The target was bacterial dihydrofolate reductase.

Target sequence: MSTISIIAAIADNNAIGKNQQLLWHLPADMKHFKELTMGHAIIMGRKTFESLPNGPLPGRKNVVLTTYPEDFVNCFACESMHDALDLCDQEDEVFVMGGALVYRQALSRADKMYITRVHQTFENADAFFPVVDWEQWEEIEHQDFPADEKNAYPYSFHTYVRKK

Starting minibinder sequence: MPKTYEELKEEFERQLRYVGYLVRVLKVAKENPEIFSEEWFAMPLRFYGKKVRELPELREEVRRAA

The two are predicted to dock like this:
């Protein structure tokens, strides 16, 4: 059975983006994301995939959720989260990245969450991470970082696992 | 609650189109190993086989609901 892991960066007000773009530029989070996901399958929505500046994420097995899979021949597309997880059922760990609808679809199935908390409120957001029943989740790791020359906001990396 | 004839027919037609898509992806993967490594090629191939095996049963469900 694959470990199903959500990976997301969320602001203090639960914001994840606006107009299909991130609200922040945090190189440390991009590095963290890359290190966690490299070599693994990663499931994302069509709008998130189309927001990637250089097409499919290199070194990851890209799976796009869309009702029009025929548009996608240089990565793999599925019509549902069920099919995407079934496609990836022999992977050790499968990552799920945004957007908001995809996170919502994955949340009940997820075993693990890698959450970057961006310590800023972004009032102009139009996309938000789903409401989580945090009593079902145990934090097993977190690490706090201040803002610095390259990362404009303080941030923390958290790892949560679903309680038994 | 059992699915209606129309629901089953739509599902069958959708799965058939998706199998056609999988054939296209498998052709692209075979021609472009830099996009799909040998390890990753096995994923769509296995999934295609699973979908193809499921189609006759779904078609029979549509026929029975007609």
């Amino acid at each position: 059975m694959s470990t199903i892991s959500i990976i997301a960066a969320i602001a203090d007000n639960n914001a994840i983006g606006k107009n299909q773009q991130l609200l922040w530029h945090l190189p440390a989070d991009m590095k963290h994301f890359k290190e966690l996901t490299m070599g693994h399958a990663i499931i994302m929505g069509r709008k998130t995939f189309e927001s990637l500046p250089n097409g499919p994420l290199p070194g990851r097995k890209n799976v796009v959720l869309t009702t029009y899979p025929e548009d996608f021949v240089n990565c793999f597309a599925c019509e549902s989260m069920h099919d995407a997880l079934d496609l990836c059922d022999q992977e050790d760990e499968v990552f799920v990245m945004g957007g908001a609808l995809v996170y919502r679809q994955a949340l009940s199935r997820a075993d693990k969450m890698y959450i970057t908390r961006v310590h800023q409120t972004f009032e102009n957001a139009d996309a938000f991470f789903p409401v989580v029943d945090w009593e079902q989740w145990e934090e097993i790791e977190h690490q706090d970082f201040p803002a610095d020359e390259k990362n404009a906001y303080p941030y923390s990396f958290h790892t949560y696992v679903r309680k038994k | 609650m059992p699915k209606t004839y129309e629901e089953l027919k739509e599902e069958f037609e959708r799965q058939l189109r998706y199998v056609g898509y999988l054939v296209r992806v498998l052709k692209v993967a075979k021609e472009n190993p830099e996009i799909f490594s040998e390890e990753w090629f096995a994923m769509p191939l296995r999934f295609y086989g699973k979908k193809v095996r499921e189609l006759p049963e779904l078609r029979e469900e549509v026929r029975r609901a007609a």

All structures and binding effects described here were computed, not measured.

## Trial 1: V25T and M43E

Pairing V25T in the binder's first helix with M43E in its second brought a large predicted loss. Val25 had rested on the target's Phe76, and Met43 on its Lys61, Leu87 and Cys88. The variant could not be placed reliably on the target. Both swaps put polar groups against largely nonpolar partners, a plausible cost, but their effects could not be separated.

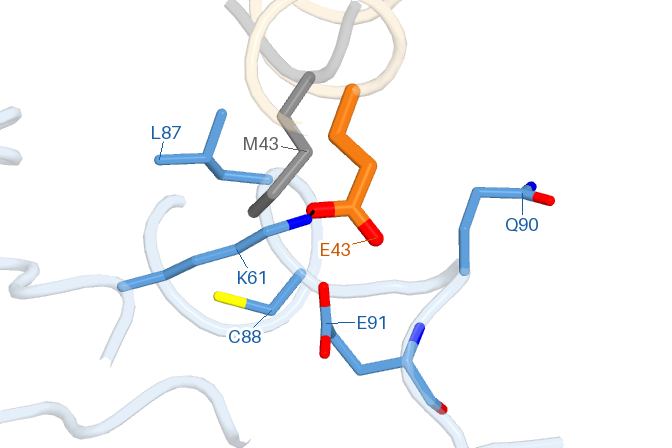
M43E is shown with the old side chain in gray, the new one in orange, and target residues Lys61, Leu87, Cys88, Gln90 and Glu91 in blue. The close-ups each come from a single predicted structure, whose polar contacts are dashed; the description keeps to bonds found in a majority of the models.

## Trial 2: V25M

With V25M alone, predicted binding was much stronger than for the starting design. Methionine kept valine's contact with target Phe76 and also reached Val73. Binder Ala29 and Phe36 joined in around Phe76, while binder Pro44 met target Leu87. The longer, flexible side chain probably filled this hydrophobic patch more completely. This design became the running best.

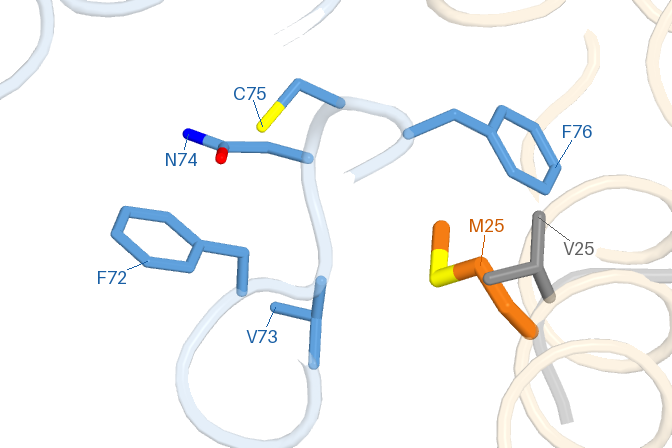
V25M beside the target stretch from Phe72 to Phe76.

## Trial 3: Q15N and R46F

Q15N in the first helix and R46F in the second together made predicted binding far weaker. Gln15 had only grazed target Asp83, but Arg46 had formed a salt bridge with target Asp89, hydrogen-bonded to the Leu87 backbone and lain against Gln90. Neither replacement held a lasting contact. Losing arginine's polar interactions seemed the likelier cause, although neither swap was tested alone.

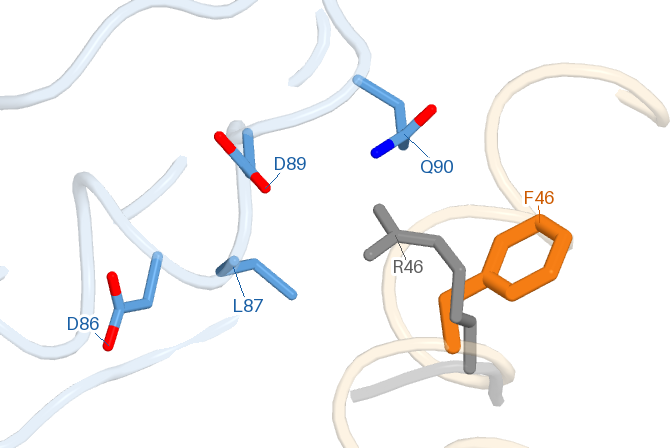
R46F with target Asp86, Leu87, Asp89 and Gln90.

## Trial 4: P44L and P56A

Two swaps in the second helix, P44L and P56A, gave a predicted gain. Pro44 had touched target Phe76 and Leu87, whereas Leu44 touched only Phe76; position 56 had no stable contact before or after. Binder Tyr21 and Leu22 gained contact with Phe76 as binder Ala29 and Phe36 lost it. Proline cannot donate a backbone hydrogen bond, so either replacement may have steadied the helix. Both were carried forward.

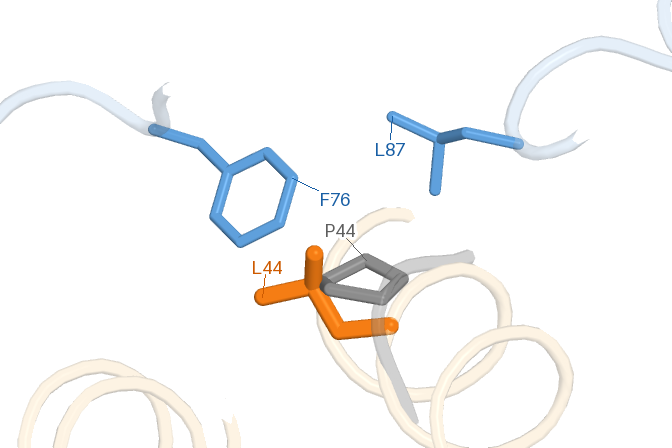
P44L next to target Phe76 and Leu87.

## Trial 5: Y18K

Y18K, in the first helix, weakened predicted binding. The tyrosine had lain against target Pro69, Cys78 and Glu79 and hydrogen-bonded to the Ala77 backbone. Lysine exchanged all of this for a salt bridge with target Asp83. The charge pair apparently could not make up for a broad ring with a well-placed hydroxyl.

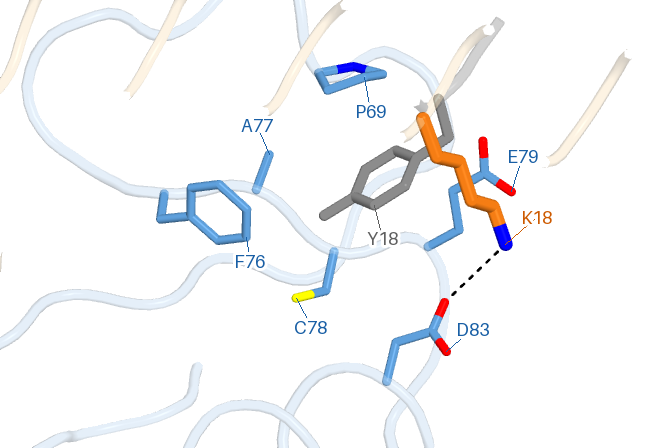
Y18K among target Pro69, Ala77, Cys78, Glu79 and Asp83.

## Trial 6: W40D

Predicted binding was essentially unchanged by W40D in the second helix. Tryptophan had covered target Lys61, Val63, Phe76 and Leu87. The much smaller aspartate still touched Phe76 and formed a salt bridge with Lys61, which may have offset the lost packing. The swap was not kept, but it suggested that the large ring was dispensable.

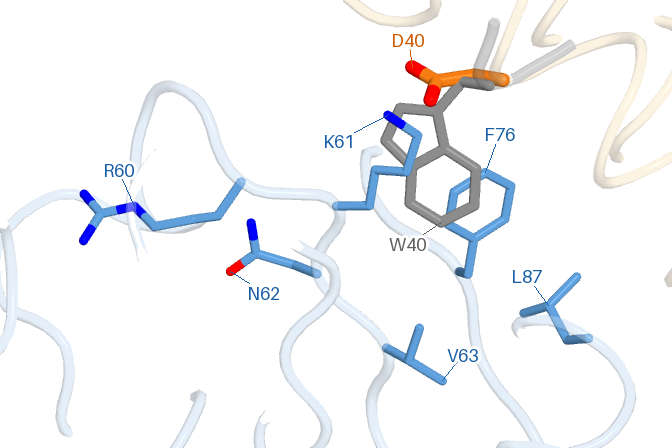
W40D with target Lys61, Val63, Phe76 and Leu87.

## Trial 7: F47H

The second-helix swap F47H produced a large predicted loss. Phenylalanine had packed against target Phe76, Asp83, Asp86 and Leu87. Histidine retained the last three and added a hydrogen bond to Asp86, but lost Phe76. Binder Tyr18 also lost its hold on target Pro69 and the Ala77 backbone. A smaller, more polar ring probably suited the surface around Leu87 less well, despite the new bond.

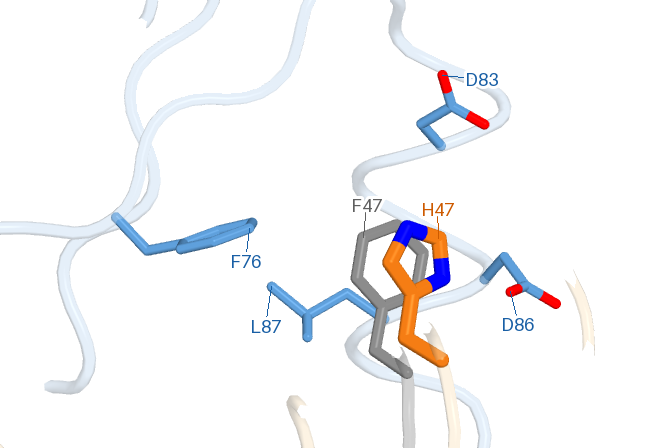
F47H against target Phe76, Asp83, Asp86 and Leu87.

## Trial 8: W40Q

W40Q strengthened predicted binding and entered the running best. Glutamine kept tryptophan's contacts with target Lys61 and Phe76 while giving up Val63 and Leu87. In the binder's loop, Ile35 now met target Asn74, and Phe36 met target Phe76. A slimmer polar residue may have let the loop settle against the target. Aspartate had brought in the Ile35 contact too, but not the one between Phe36 and Phe76.

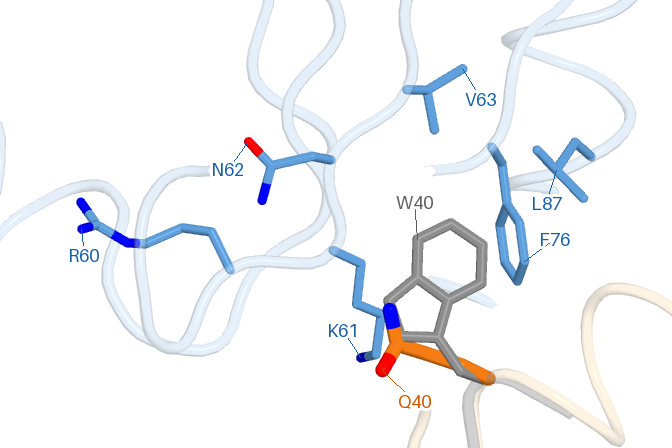
W40Q near target Lys61, Val63, Phe76 and Leu87.

## Trial 9: F36V

After F36V in the binder's loop, predicted binding was much weaker. Phe36 had spread across target Asn74, Cys75 and Phe76, whereas valine made no persistent contact. Neighbouring binder Ile35 also came away from Asn74. Valine was presumably too short to reach the surface that the ring had covered.

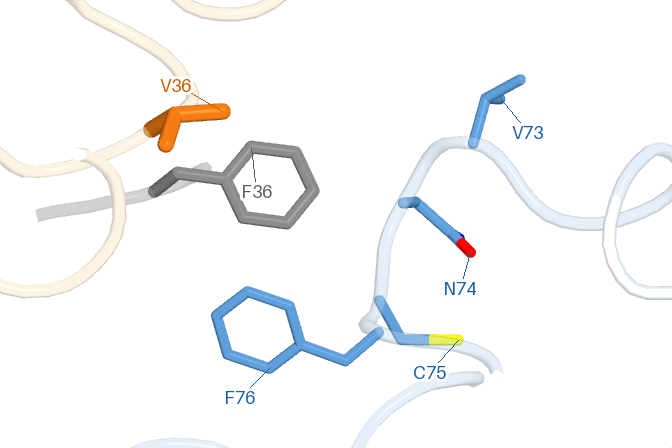
F36V facing target Val73, Asn74, Cys75 and Phe76.

## Trial 10: M25W

M25W, in the first helix, resulted in a predicted loss. Tryptophan stayed on target Phe76 but touched Cys75 in place of Val73. Valine had also lacked the Val73 contact, which suggested that methionine's advantage lay in spanning Val73 and Phe76, a fit that extra bulk did not reproduce.

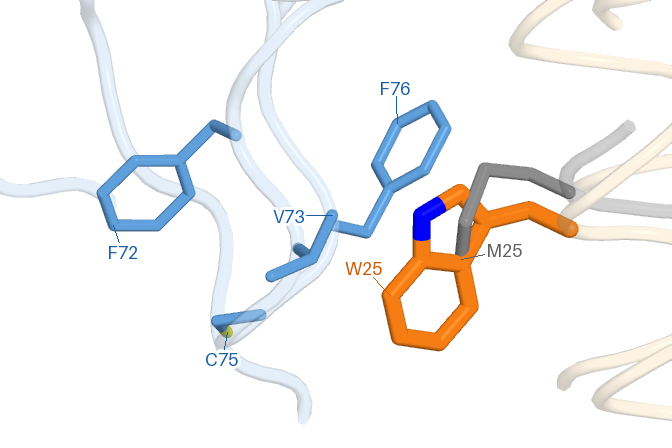
M25W with target Phe72, Val73, Cys75 and Phe76.

## Trial 11: Y18Q

Predicted binding weakened with Y18Q. Glutamine hydrogen-bonded to target Asp83, abandoning tyrosine's contacts with Pro69, Cys78 and Glu79 and its bond to the Ala77 backbone. As with lysine, a polar link to Asp83 seemed a poor exchange for the ring's interactions.

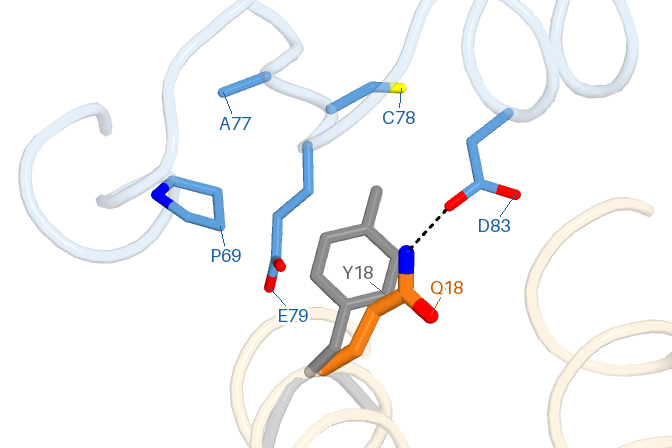
Y18Q beside target Pro69, Ala77, Cys78, Glu79 and Asp83.

## Trial 12: Y18L

Y18L gave a predicted loss. Leucine only brushed target Asp83 and reproduced none of tyrosine's contacts. Binder Tyr21 also left target Ala77, bonding instead to the backbones of Pro69 and Phe72. With charged, polar and aliphatic replacements all falling short, position 18 appeared to need tyrosine's shape, its hydroxyl or both.

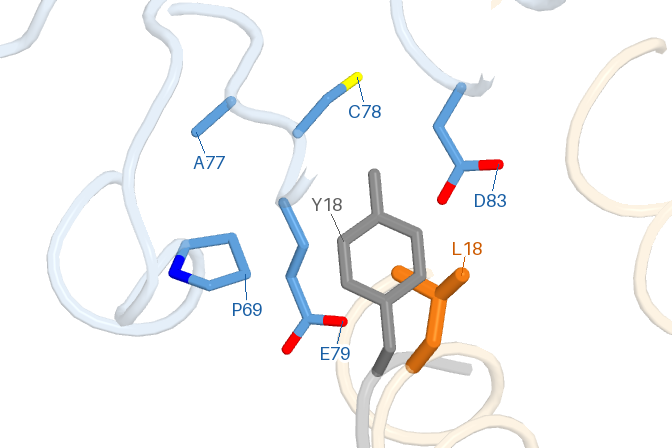
Y18L with target Pro69, Ala77, Cys78, Glu79 and Asp83.

## Trial 13: Q15R and Q40L

Combining Q15R with Q40L left predicted binding weaker than that of the running best. Gln15 had lightly touched target Glu79, and arginine found no lasting partner. Leu40 met target Lys61 and Phe76 just as glutamine had, although binder Ile35 lost target Asn74. These modest changes did not clearly explain the result or single out either swap.

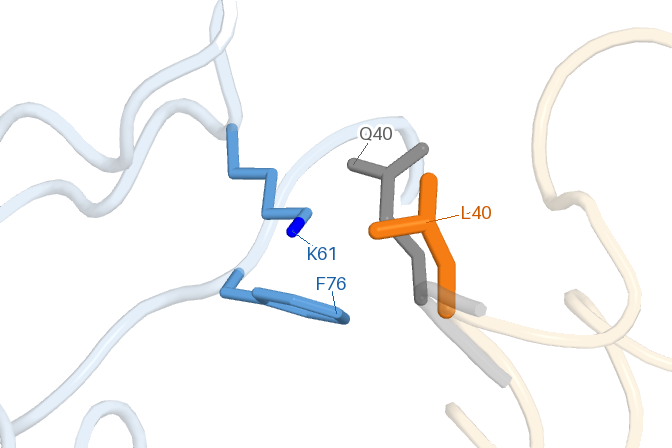
Q40L next to target Lys61 and Phe76.

## Trial 14: F36I

The loop swap F36I led to a predicted loss. Isoleucine merely skimmed target Asn74 and Cys75 and missed Phe76, all of which phenylalanine had covered. The penalty was milder than with valine, consistent with a position where nonpolar character had to come with sufficient reach.

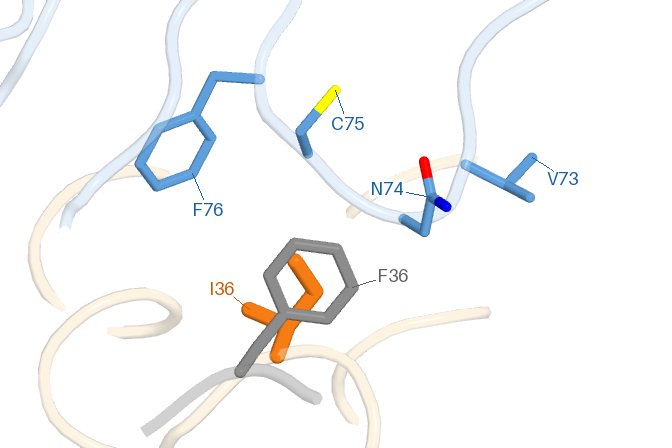
F36I alongside target Val73, Asn74, Cys75 and Phe76.

## Trial 15: Y21V and R46Y

Y21V in the first helix, together with R46Y in the second, caused a large predicted loss. Tyr21 had rested on target Pro69, Glu70 and Ala77 and bonded to the Ala77 backbone, while Arg46 had touched target Gln90. No dependable bound arrangement emerged for the variant. Removing the tyrosine at 21 may have cost an anchor, but the swap at 46 could also have contributed.

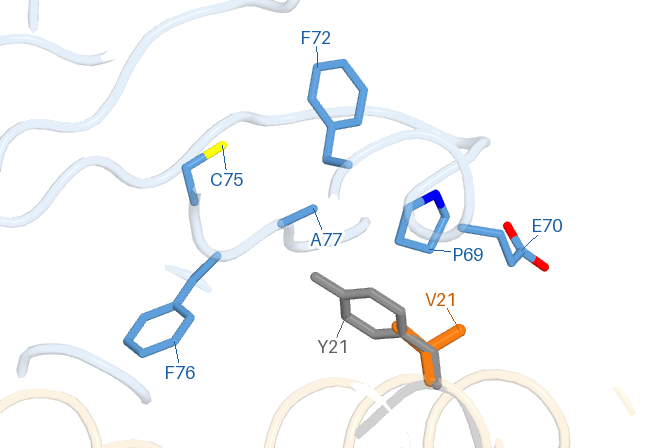
Y21V, laid onto the earlier design's pose, with target Pro69, Glu70, Phe72 and Ala77.

## Trial 16: E39D

E39D, in the second helix, made little difference to predicted binding and was not kept. Aspartate preserved the salt bridge with target Lys61 and, like glutamate, sat near the negatively charged target Glu91. Binder residues 39 and 43 both stopped packing against Lys61, so those contacts appeared to matter little while the charge pair survived.

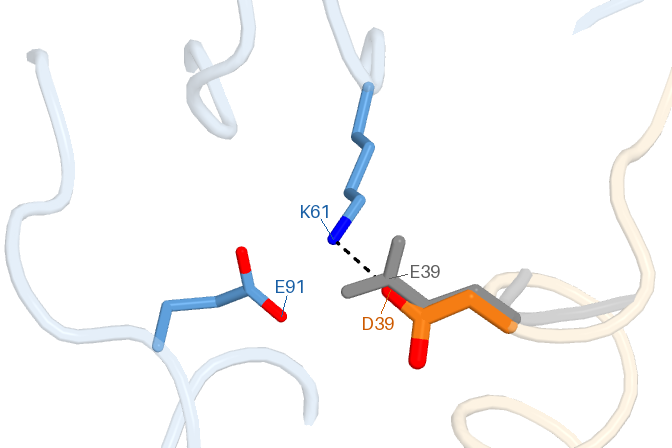
E39D with target Lys61 and Glu91.

## Trial 17: E54R

The charge reversal E54R, in the second helix, left predicted binding about level. Glu54 had sat near target Asp83 and Asp86. Arginine removed this meeting of like charges but formed no stable contact of its own. Any repulsion was probably weak, and the running best kept glutamate.

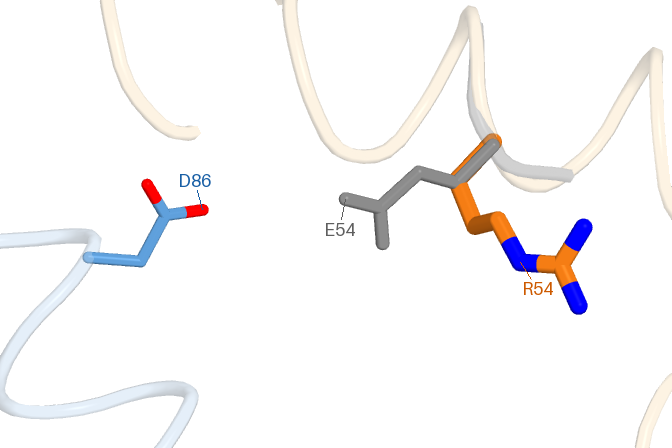
E54R shown with target Asp86.

## Trial 18: F47V

With F47V, predicted binding became far weaker. Phenylalanine had spanned target Asp83, Asp86 and Leu87, but valine reached only Leu87. The binder's loop also lost contacts with target Asn74 and Cys75. Taken with the histidine result, this suggested that position 47 needed both size and a nonpolar face.

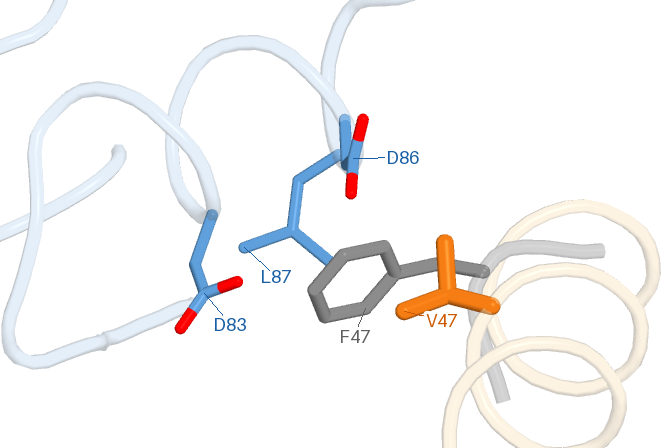
F47V against target Asp83, Asp86 and Leu87.

## The final design

The best design overall came from trial 8 and carried V25M, W40Q, P44L and P56A. Its predicted binding was much stronger than that of the starting design, and its interface was modelled with confidence.

Final sequence: MPKTYEELKEEFERQLRYVGYLVRMLKVAKENPEIFSEEQFAMLLRFYGKKVRELAELREEVRRAA

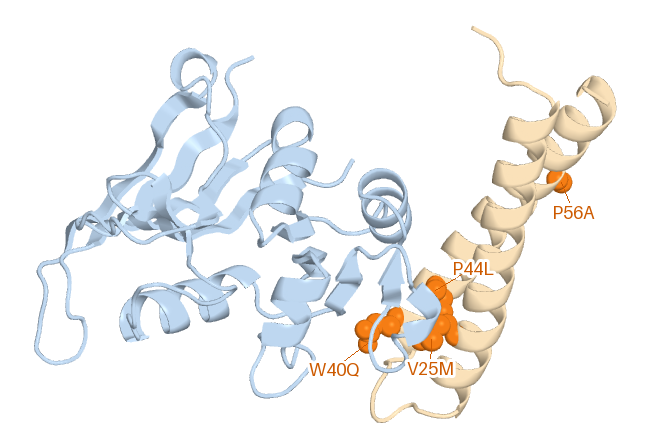
The whole final complex, with the target in pale blue, the binder in pale orange and the side chains that differ from the start as orange spheres.

## What the target wanted

The predictions favored hydrophobic coverage of target Phe76 and Leu87. On the binder, this meant a flexible methionine at 25 to span target Val73 and Phe76, a phenylalanine at 36 to cover target Asn74 through Phe76, and another at 47 against the target helix bearing Leu87. Binder Tyr18 combined packing with a hydrogen bond to the target's Ala77 backbone. Binder Tyr21 did likewise, and Met43 and Leu44 extended the nonpolar surface, though these three positions were changed only in paired swaps.

At binder position 40, glutamine was preferred to tryptophan, and the second helix fared better with both prolines replaced. Around the core, the models paired an acid at binder position 39 with target Lys61, and binder Lys50 and Lys51 with the target's Asp83, Asp86 and Asp89.

The predictions disfavored smaller side chains at binder positions 36 and 47, tryptophan at 25, and both pairs of swaps that put an aromatic residue in place of binder Arg46. At positions 18 and 47, they favored keeping the original ring over gaining a new salt bridge or hydrogen bond.